The target is ALG13, a UDP-N-acetylglucosamine transferase subunit from Trichoplax. The site is a surface of helices and loops where hydrophobic side chains lie among polar and charged ones, and the binder is a 77-residue helical miniprotein. All structures and binding effects here come from computation, and however reasonable they look, none has been measured.

Target sequence: MKVVFVTVGTTSFDDLIKTISSDECCKILESRGYTKLLLQIGCGNFEPKFNTTNKLQLEYYRYKPSLNDDMMNADVILSHGGAGSILECLQLKKKLLVVINDKLSENHQVEFATKLSNSGYLYCCTCNNLTTVLQESNFSKLKKFPSSEPESFCHFLNQQLGLPP

Starting binder: MSGKERRKRRRIEATTKEGQKLVVITLIIALAKELPEDDLRYLINLYFALDIYAKQNNLEAVEKALERVKEVKEEIS

Co-folded model of the target and the binder:
């Protein structure tokens, strides 16, 4: 099983949900070997339709107390680009594509995602070019964020701050 | 302490920890464009360390790490 998890946090991002669940995107995901598309749709109005002709399993929900399990089980995560979601993905060492919401994203959130993308830790796109990015991107080329060894950084920080080991 | 008081105290403590994390997240995104990559990585790792310390209930480590965040903010200003 190869899973794409799409999350919009507590926001509304119908354009993303419509685009990723479209026949075109679903066929691309199938051709790249994905078997499940899990959508966390937040407060959006669009509810994706199940297409019985696709081999891709489609499921959706609005909210859970924690998204951690869905993130852990995903092979690729698509996110609206909330900073907390980005940081959680980096901490979990997950492959991440940030889909920028032109209508809602704050300037600092876009700059944060763009900075990390330029450093090679995640990919960025908009809904307009999502199909192309899904077709062409090699998520295996993304760098792992250095915090993937948290004991090493905490050990360093304890010494810097005068804390017990 | 009654069961209701214990549940209220835990909720207050959880809300405080979430507020501290939000302050650090806000600082990270505000500074991301201007910071060199090494400094941005340091702040992100500091945020992850805060999360670890909080889950361990290591209040001294959380307090000192938050002081470090404030120092970094002042050094940049």

Every edit is made in the binder, and each design is built on and compared with the best design so far.

Problem: Binder Ile44, in helix 2, packs against target Leu87, Phe112 and Phe145, while Ile12 and Thr16 make no lasting contact. What does Ile12Val + Thr16Ala + Ile44Ala do?

Solution: Predicted affinity falls sharply. Ala44 reaches only target Phe145, and binder Lys33 loses its salt bridge to target Glu111. The short side chain probably leaves a hydrophobic hollow unfilled, though the other edits may contribute.

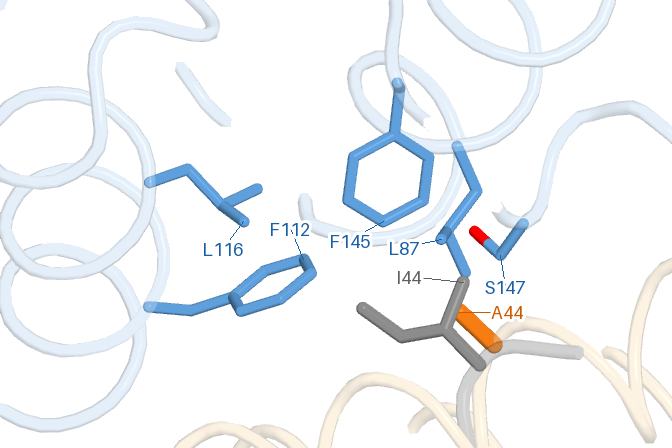
Ile44Ala near target Leu87, Phe112 and Phe145, with the old side chain gray, the new one orange and the target's residues blue. In every panel, a dashed line is a polar contact in that particular model; the discussion ignores those that don't recur across predictions.

Problem: Binder Lys33, in a loop, pairs with target Glu111, and Ile44 sits among hydrophobic side chains. How does Lys33Ile + Ile44Glu fare?

Solution: The predicted loss is large, and the binder finds no reliable placement. Isoleucine cannot form the salt bridge, and burying glutamate is costly, so either edit could be responsible.

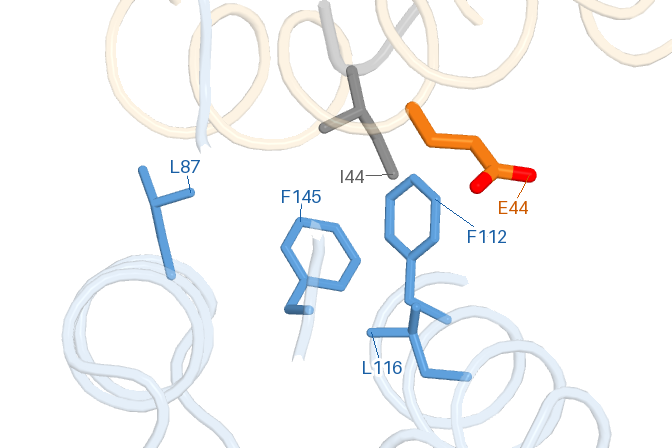
Ile44Glu beside target Leu87, Phe112, Leu116 and Phe145.

Problem: Binder Ile29, in helix 1, touches target His108 and Phe112, while Tyr42 and Ala49 rest on target Phe153. What follows from Ile29Leu + Tyr42Leu + Ala49Phe?

Solution: Predicted binding is much weaker. Leu29 adds target Ala83 and Gln109, and Phe49 adds Pro150, but Leu42 slips off the target. Losing the tyrosine ring or crowding position 49 may outweigh the added contacts.

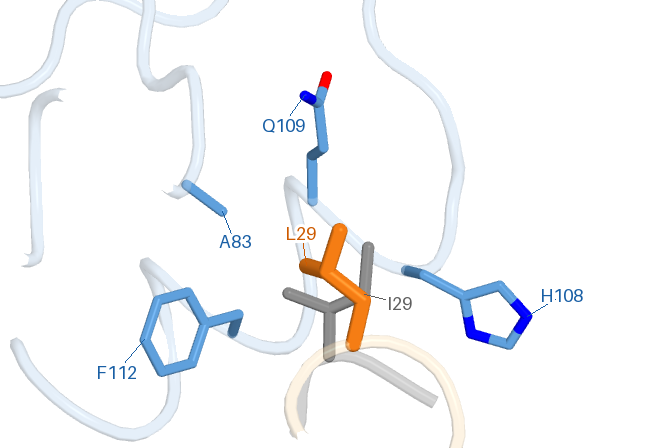
Ile29Leu with target Ala83, His108, Gln109 and Phe112.

Problem: Binder Ala32 packs on target Phe112, while Asp51 and Ala65 only graze target Gln91 and Leu161, respectively. What is the effect of Ala32Val + Asp51Ala + Ala65Pro?

Solution: This combination is predicted to destabilize the complex severely, and no dependable arrangement emerges. Proline may disrupt helix 3, since it lacks the backbone hydrogen a helix needs, and valine may be too bulky at 32.

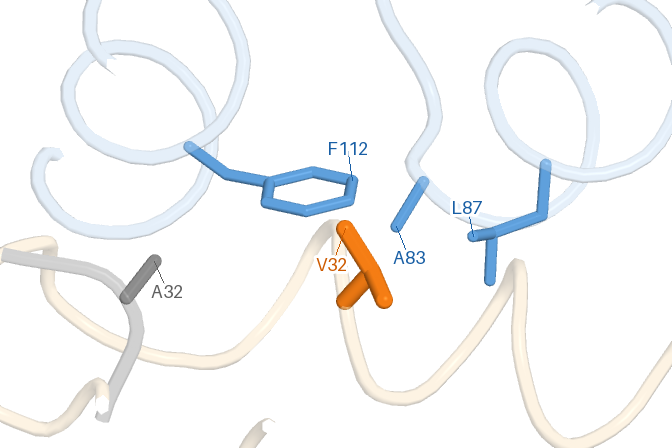
Ala32Val, laid onto the earlier design's pose, near target Ala83, Leu87 and Phe112.

Problem: The backbone of binder Leu35 hydrogen-bonds to target Lys115, and in helix 3, Ala61 touches target Leu163 and Arg68 touches Leu161. What about Leu35Ser + Ala61Asp + Arg68Tyr?

Solution: Predicted affinity drops steeply, leaving the binder's position uncertain. Aspartate against a leucine is a plausible cause, but the edits cannot be separated.

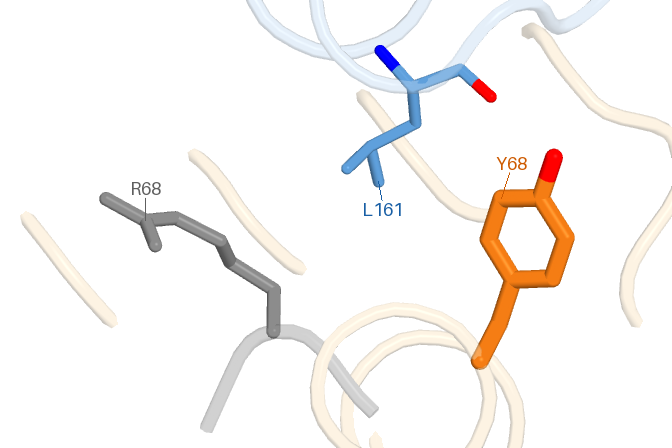
Arg68Tyr, laid onto the earlier design's pose, beside target Leu161.

Problem: Binder Tyr47 touches target Leu87, and Phe48 nestles among target Leu87, Leu90, Gln91, Phe145 and Ser147. How does Tyr47Phe + Phe48Met compare?

Solution: It is predicted to be very harmful. Phe47 keeps its contact, while Met48 gives up target Leu87 and Ser147 and picks up Pro146. A flexible chain may fill this space less well than a flat ring, although the missing hydroxyl at 47 could also matter.

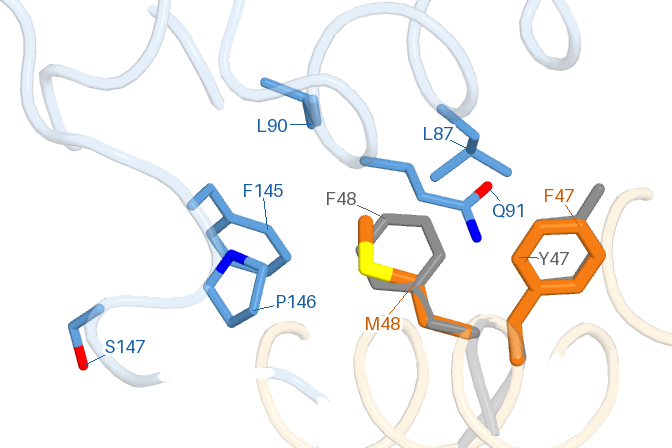
Tyr47Phe + Phe48Met with target Leu87, Gln91 and Phe145.

Problem: Binder Ile25 lightly brushes target Ala83, Gly84 and Leu87, and Arg41 lies on target Phe145 and Pro146. What does Ile25Glu + Arg41Leu do?

Solution: Predicted binding is essentially unchanged, so the starting design stays. Glu25 hydrogen-bonds to the backbone of target Gly84, and Leu41 adds target Tyr121. The cost of stripping water from glutamate may offset these contacts.

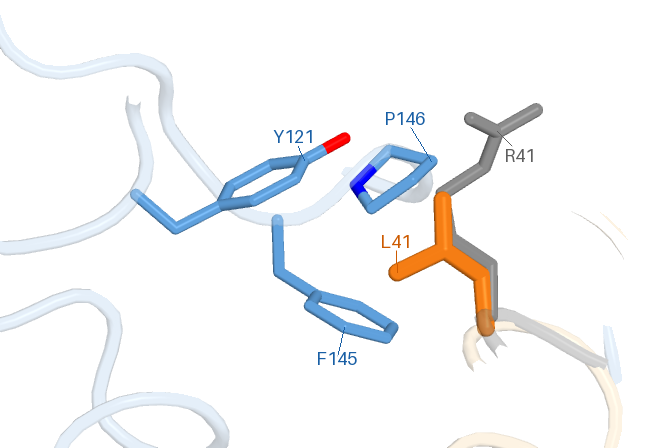
Arg41Leu with target Tyr121, Phe145 and Pro146.

Problem: Binder Ile29 rests on target His108 and Phe112, and Glu37, early in helix 2, hydrogen-bonds to target Tyr121. What comes of Ile29Thr + Glu37Met?

Solution: The result is a predicted gain, and both edits are carried forward. Thr29 keeps only target Phe112, while Met37 spreads over target Lys115, Ser119 and Tyr121. Methionine's nonpolar chain may suit the ring and the lysine's hydrocarbon stem better than an exposed hydrogen bond does.

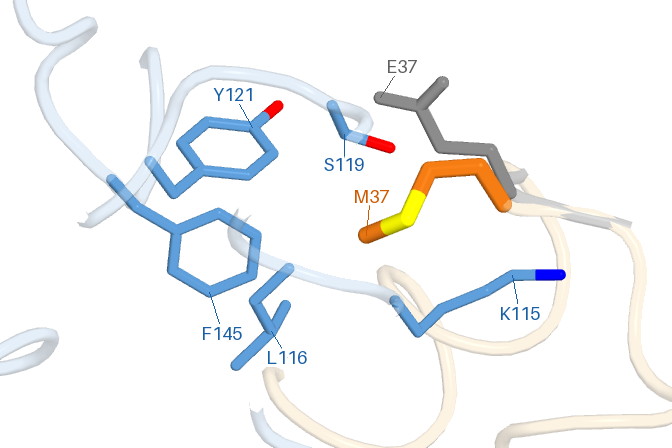
Glu37Met with target Lys115, Ser119 and Tyr121.

Problem: Binder Lys33 now leans on target Glu111, and Met37 covers target Lys115, Ser119 and Tyr121. How does Lys33Gln + Met37Glu fare?

Solution: Predicted affinity falls. Gln33 adds a hydrogen bond to the backbone of target Glu111, and Glu37 trades the packing for its former bond to Tyr121. This fits methionine being useful in this pose, though position 33 also loses its charge.

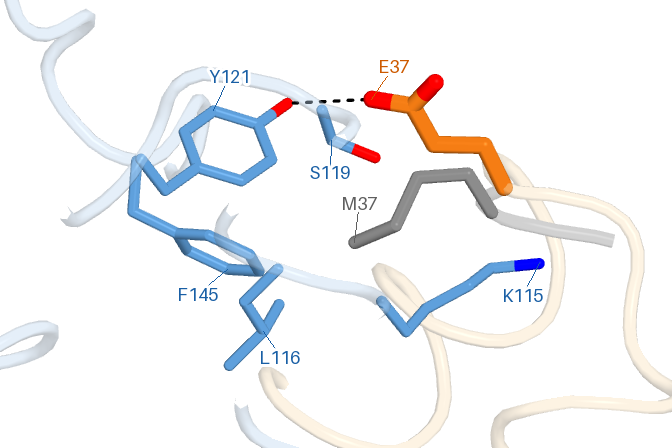
Met37Glu with target Lys115, Ser119 and Tyr121.

Problem: Binder Tyr53 packs on target Cys154 and Leu157 and hydrogen-bonds to Asn158, while Lys64 lies along target Leu161 and Leu163. What does Tyr53Gln + Lys64Phe do?

Solution: The pair is predicted to be harmful. Gln53 retains only target Cys154, and Phe64 exchanges Leu163 for Leu157. Binder Leu46 and Ala61 also lose contact, suggesting that this end of the interface loosens.

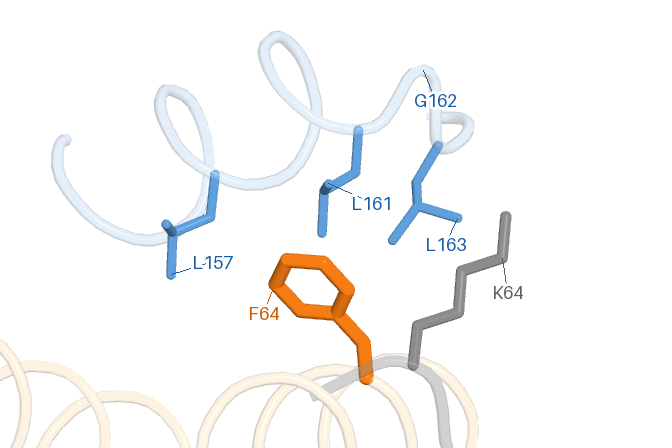
Lys64Phe with target Leu157, Leu161 and Leu163.

Problem: Binder Ala32 packs on target Phe112, the backbones of Ala32 and Leu35 hydrogen-bond to target Lys115, and Lys73 has no regular partner. What follows from Ala32Gly + Leu35Glu + Lys73Tyr?

Solution: Predicted binding is stronger, and this becomes the best design so far. Gly32 only skims target Lys115, and neither Glu35 nor Tyr73 holds a contact. Instead the binder shifts: its Lys21 reaches target His108, and its Val24 and Leu27 settle on Phe112, while Thr29 and Lys33 let go. Changes around the loop may let helix 1 reseat, but no single edit can be credited.

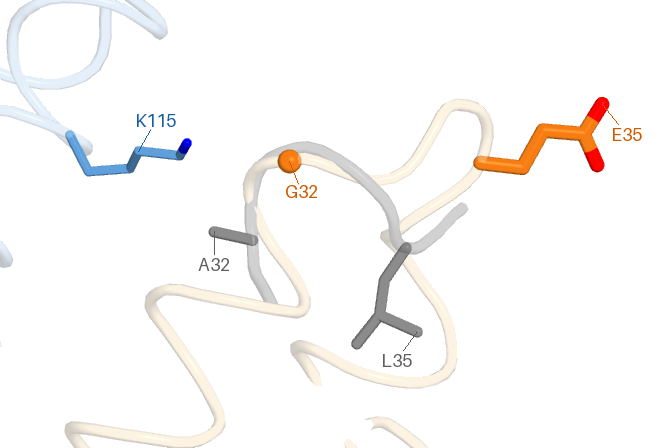
Ala32Gly + Leu35Glu near target Lys115, with the old binder laid onto the new pose.

Problem: In the shifted pose, binder Met37 touches target Pro146, and Ile44 touches target Phe145, Pro146 and Ser148. What about Met37Asp + Ile44Leu?

Solution: The edits are predicted to be harmless but bring no gain, and are not kept. Asp37 still meets target Pro146, and Leu44 swaps Pro146 for Leu87. Leucine preserves hydrophobic bulk, which alanine and glutamate at 44 do not.

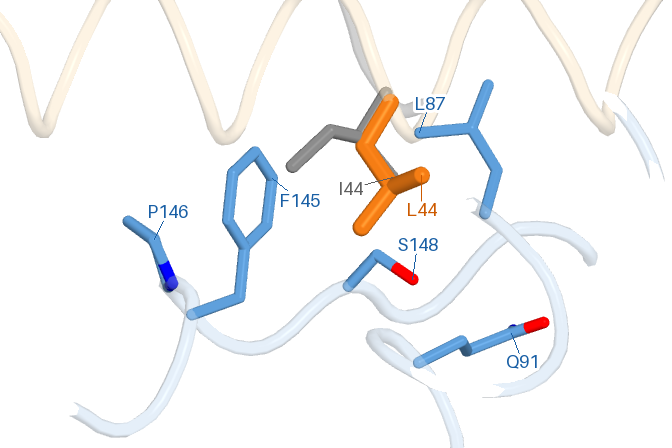
Ile44Leu with target Leu87, Phe145, Pro146 and Ser148.

Problem: Binder Leu31, in helix 1, sits among target Phe112, Lys115, Leu116 and Tyr121, and Ile52 lies on target Pro150, Glu151 and Cys154. What does Leu31Gln + Ile52Val do?

Solution: A large predicted loss results. Gln31 holds no contact, Val52 loses target Glu151, and the pose moves, taking binder Val24 and Leu27 off target Phe112. Polar glutamine probably cannot replace leucine as an anchor for helix 1.

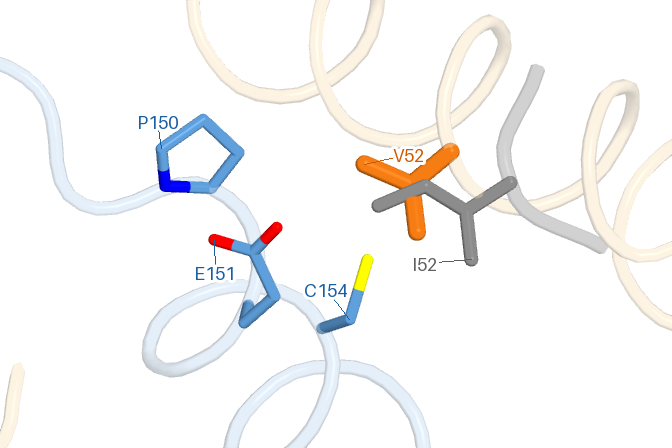
Ile52Val with target Pro150, Glu151 and Cys154.

Problem: Binder Gly32 is at the edge of target Lys115, and Met37 rests on target Pro146. How does Gly32Ser + Met37Glu compare?

Solution: Predicted affinity holds level, and neither edit is adopted. Ser32 hydrogen-bonds to target Lys115, while Glu37 just brushes Pro146. Methionine seems to matter less now that it has left target Tyr121.

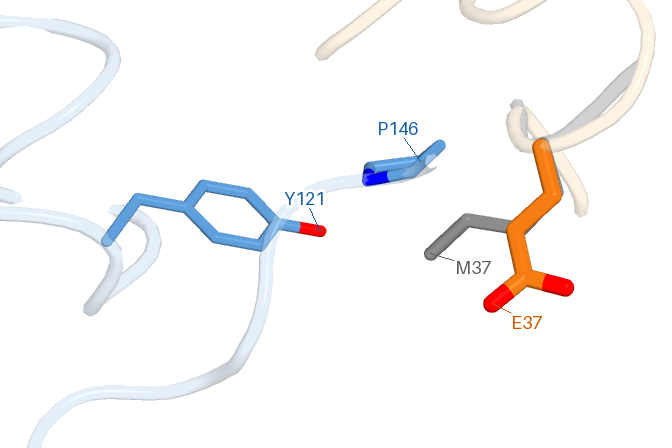
Met37Glu near target Tyr121 and Pro146.

Problem: Binder Leu31 fills the space by target Phe112, Lys115, Leu116 and Tyr121, and Lys64 packs on target Leu161 and Leu163 and hydrogen-bonds to the Leu161 backbone. What comes of Leu31Trp + Lys64Phe?

Solution: Predicted binding is far weaker, with no trustworthy model of the complex. Tryptophan may overfill the space, and phenylalanine cannot make lysine's hydrogen bond, so both are suspects.

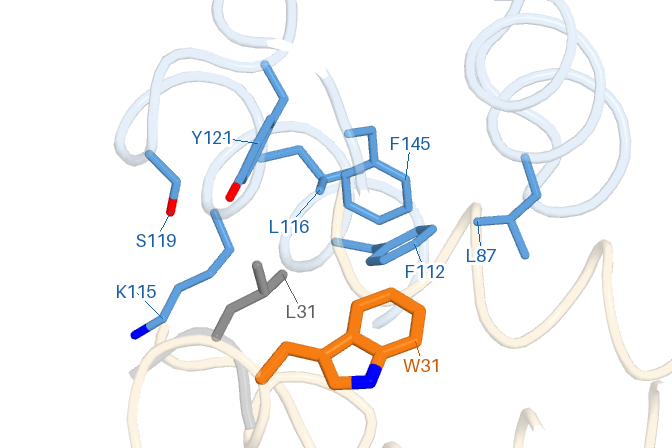
Leu31Trp, laid onto the earlier design's pose, among target Phe112, Lys115, Leu116 and Tyr121.

The best design overall carries Ile29Thr + Ala32Gly + Leu35Glu + Glu37Met + Lys73Tyr. Its predicted binding is much stronger than the starting design's, and its interface is modelled with confidence.

Final binder: MSGKERRKRRRIEATTKEGQKLVVITLITALGKEEPMDDLRYLINLYFALDIYAKQNNLEAVEKALERVKEVYEEIS

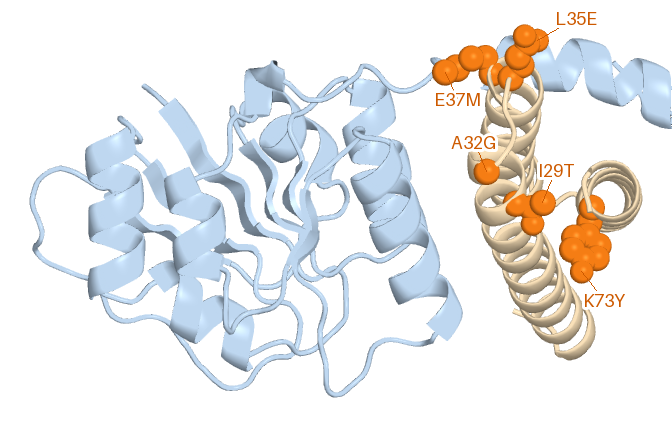
The whole final complex, with the target pale blue, the binder pale orange and side chains that differ from the start as orange spheres.

Because edits come in groups, lessons about single positions are inferences. In helix 1, the predictions favor a medium hydrophobic side chain at binder position 31, facing target Phe112, Leu116 and Tyr121, with Val24, Leu27 and Ile28 also covering Phe112. Glycine or serine suits 32, and in this pose 37 accepts methionine or an acidic residue.

In helix 2, they favor isoleucine or leucine at 44 against target Phe145, and phenylalanine at 48 against target Leu87 and Gln91. Binder Tyr42 and a small Ala49 cover target Phe153, and Ile52 covers Pro150 and Cys154. Binder Tyr47, Tyr53 and Lys64 combine packing with hydrogen bonds to target Gly84, Asn158 and Leu161, respectively.

The predictions argue against shrinking or charging binder position 44, making 31 polar or oversized, removing the rings at 42, 48 or 53, and placing aspartate at 61, phenylalanine at 64 or proline in helix 3. They favor well-fitted hydrophobic packing, and extra contacts alone do not ensure a predicted gain.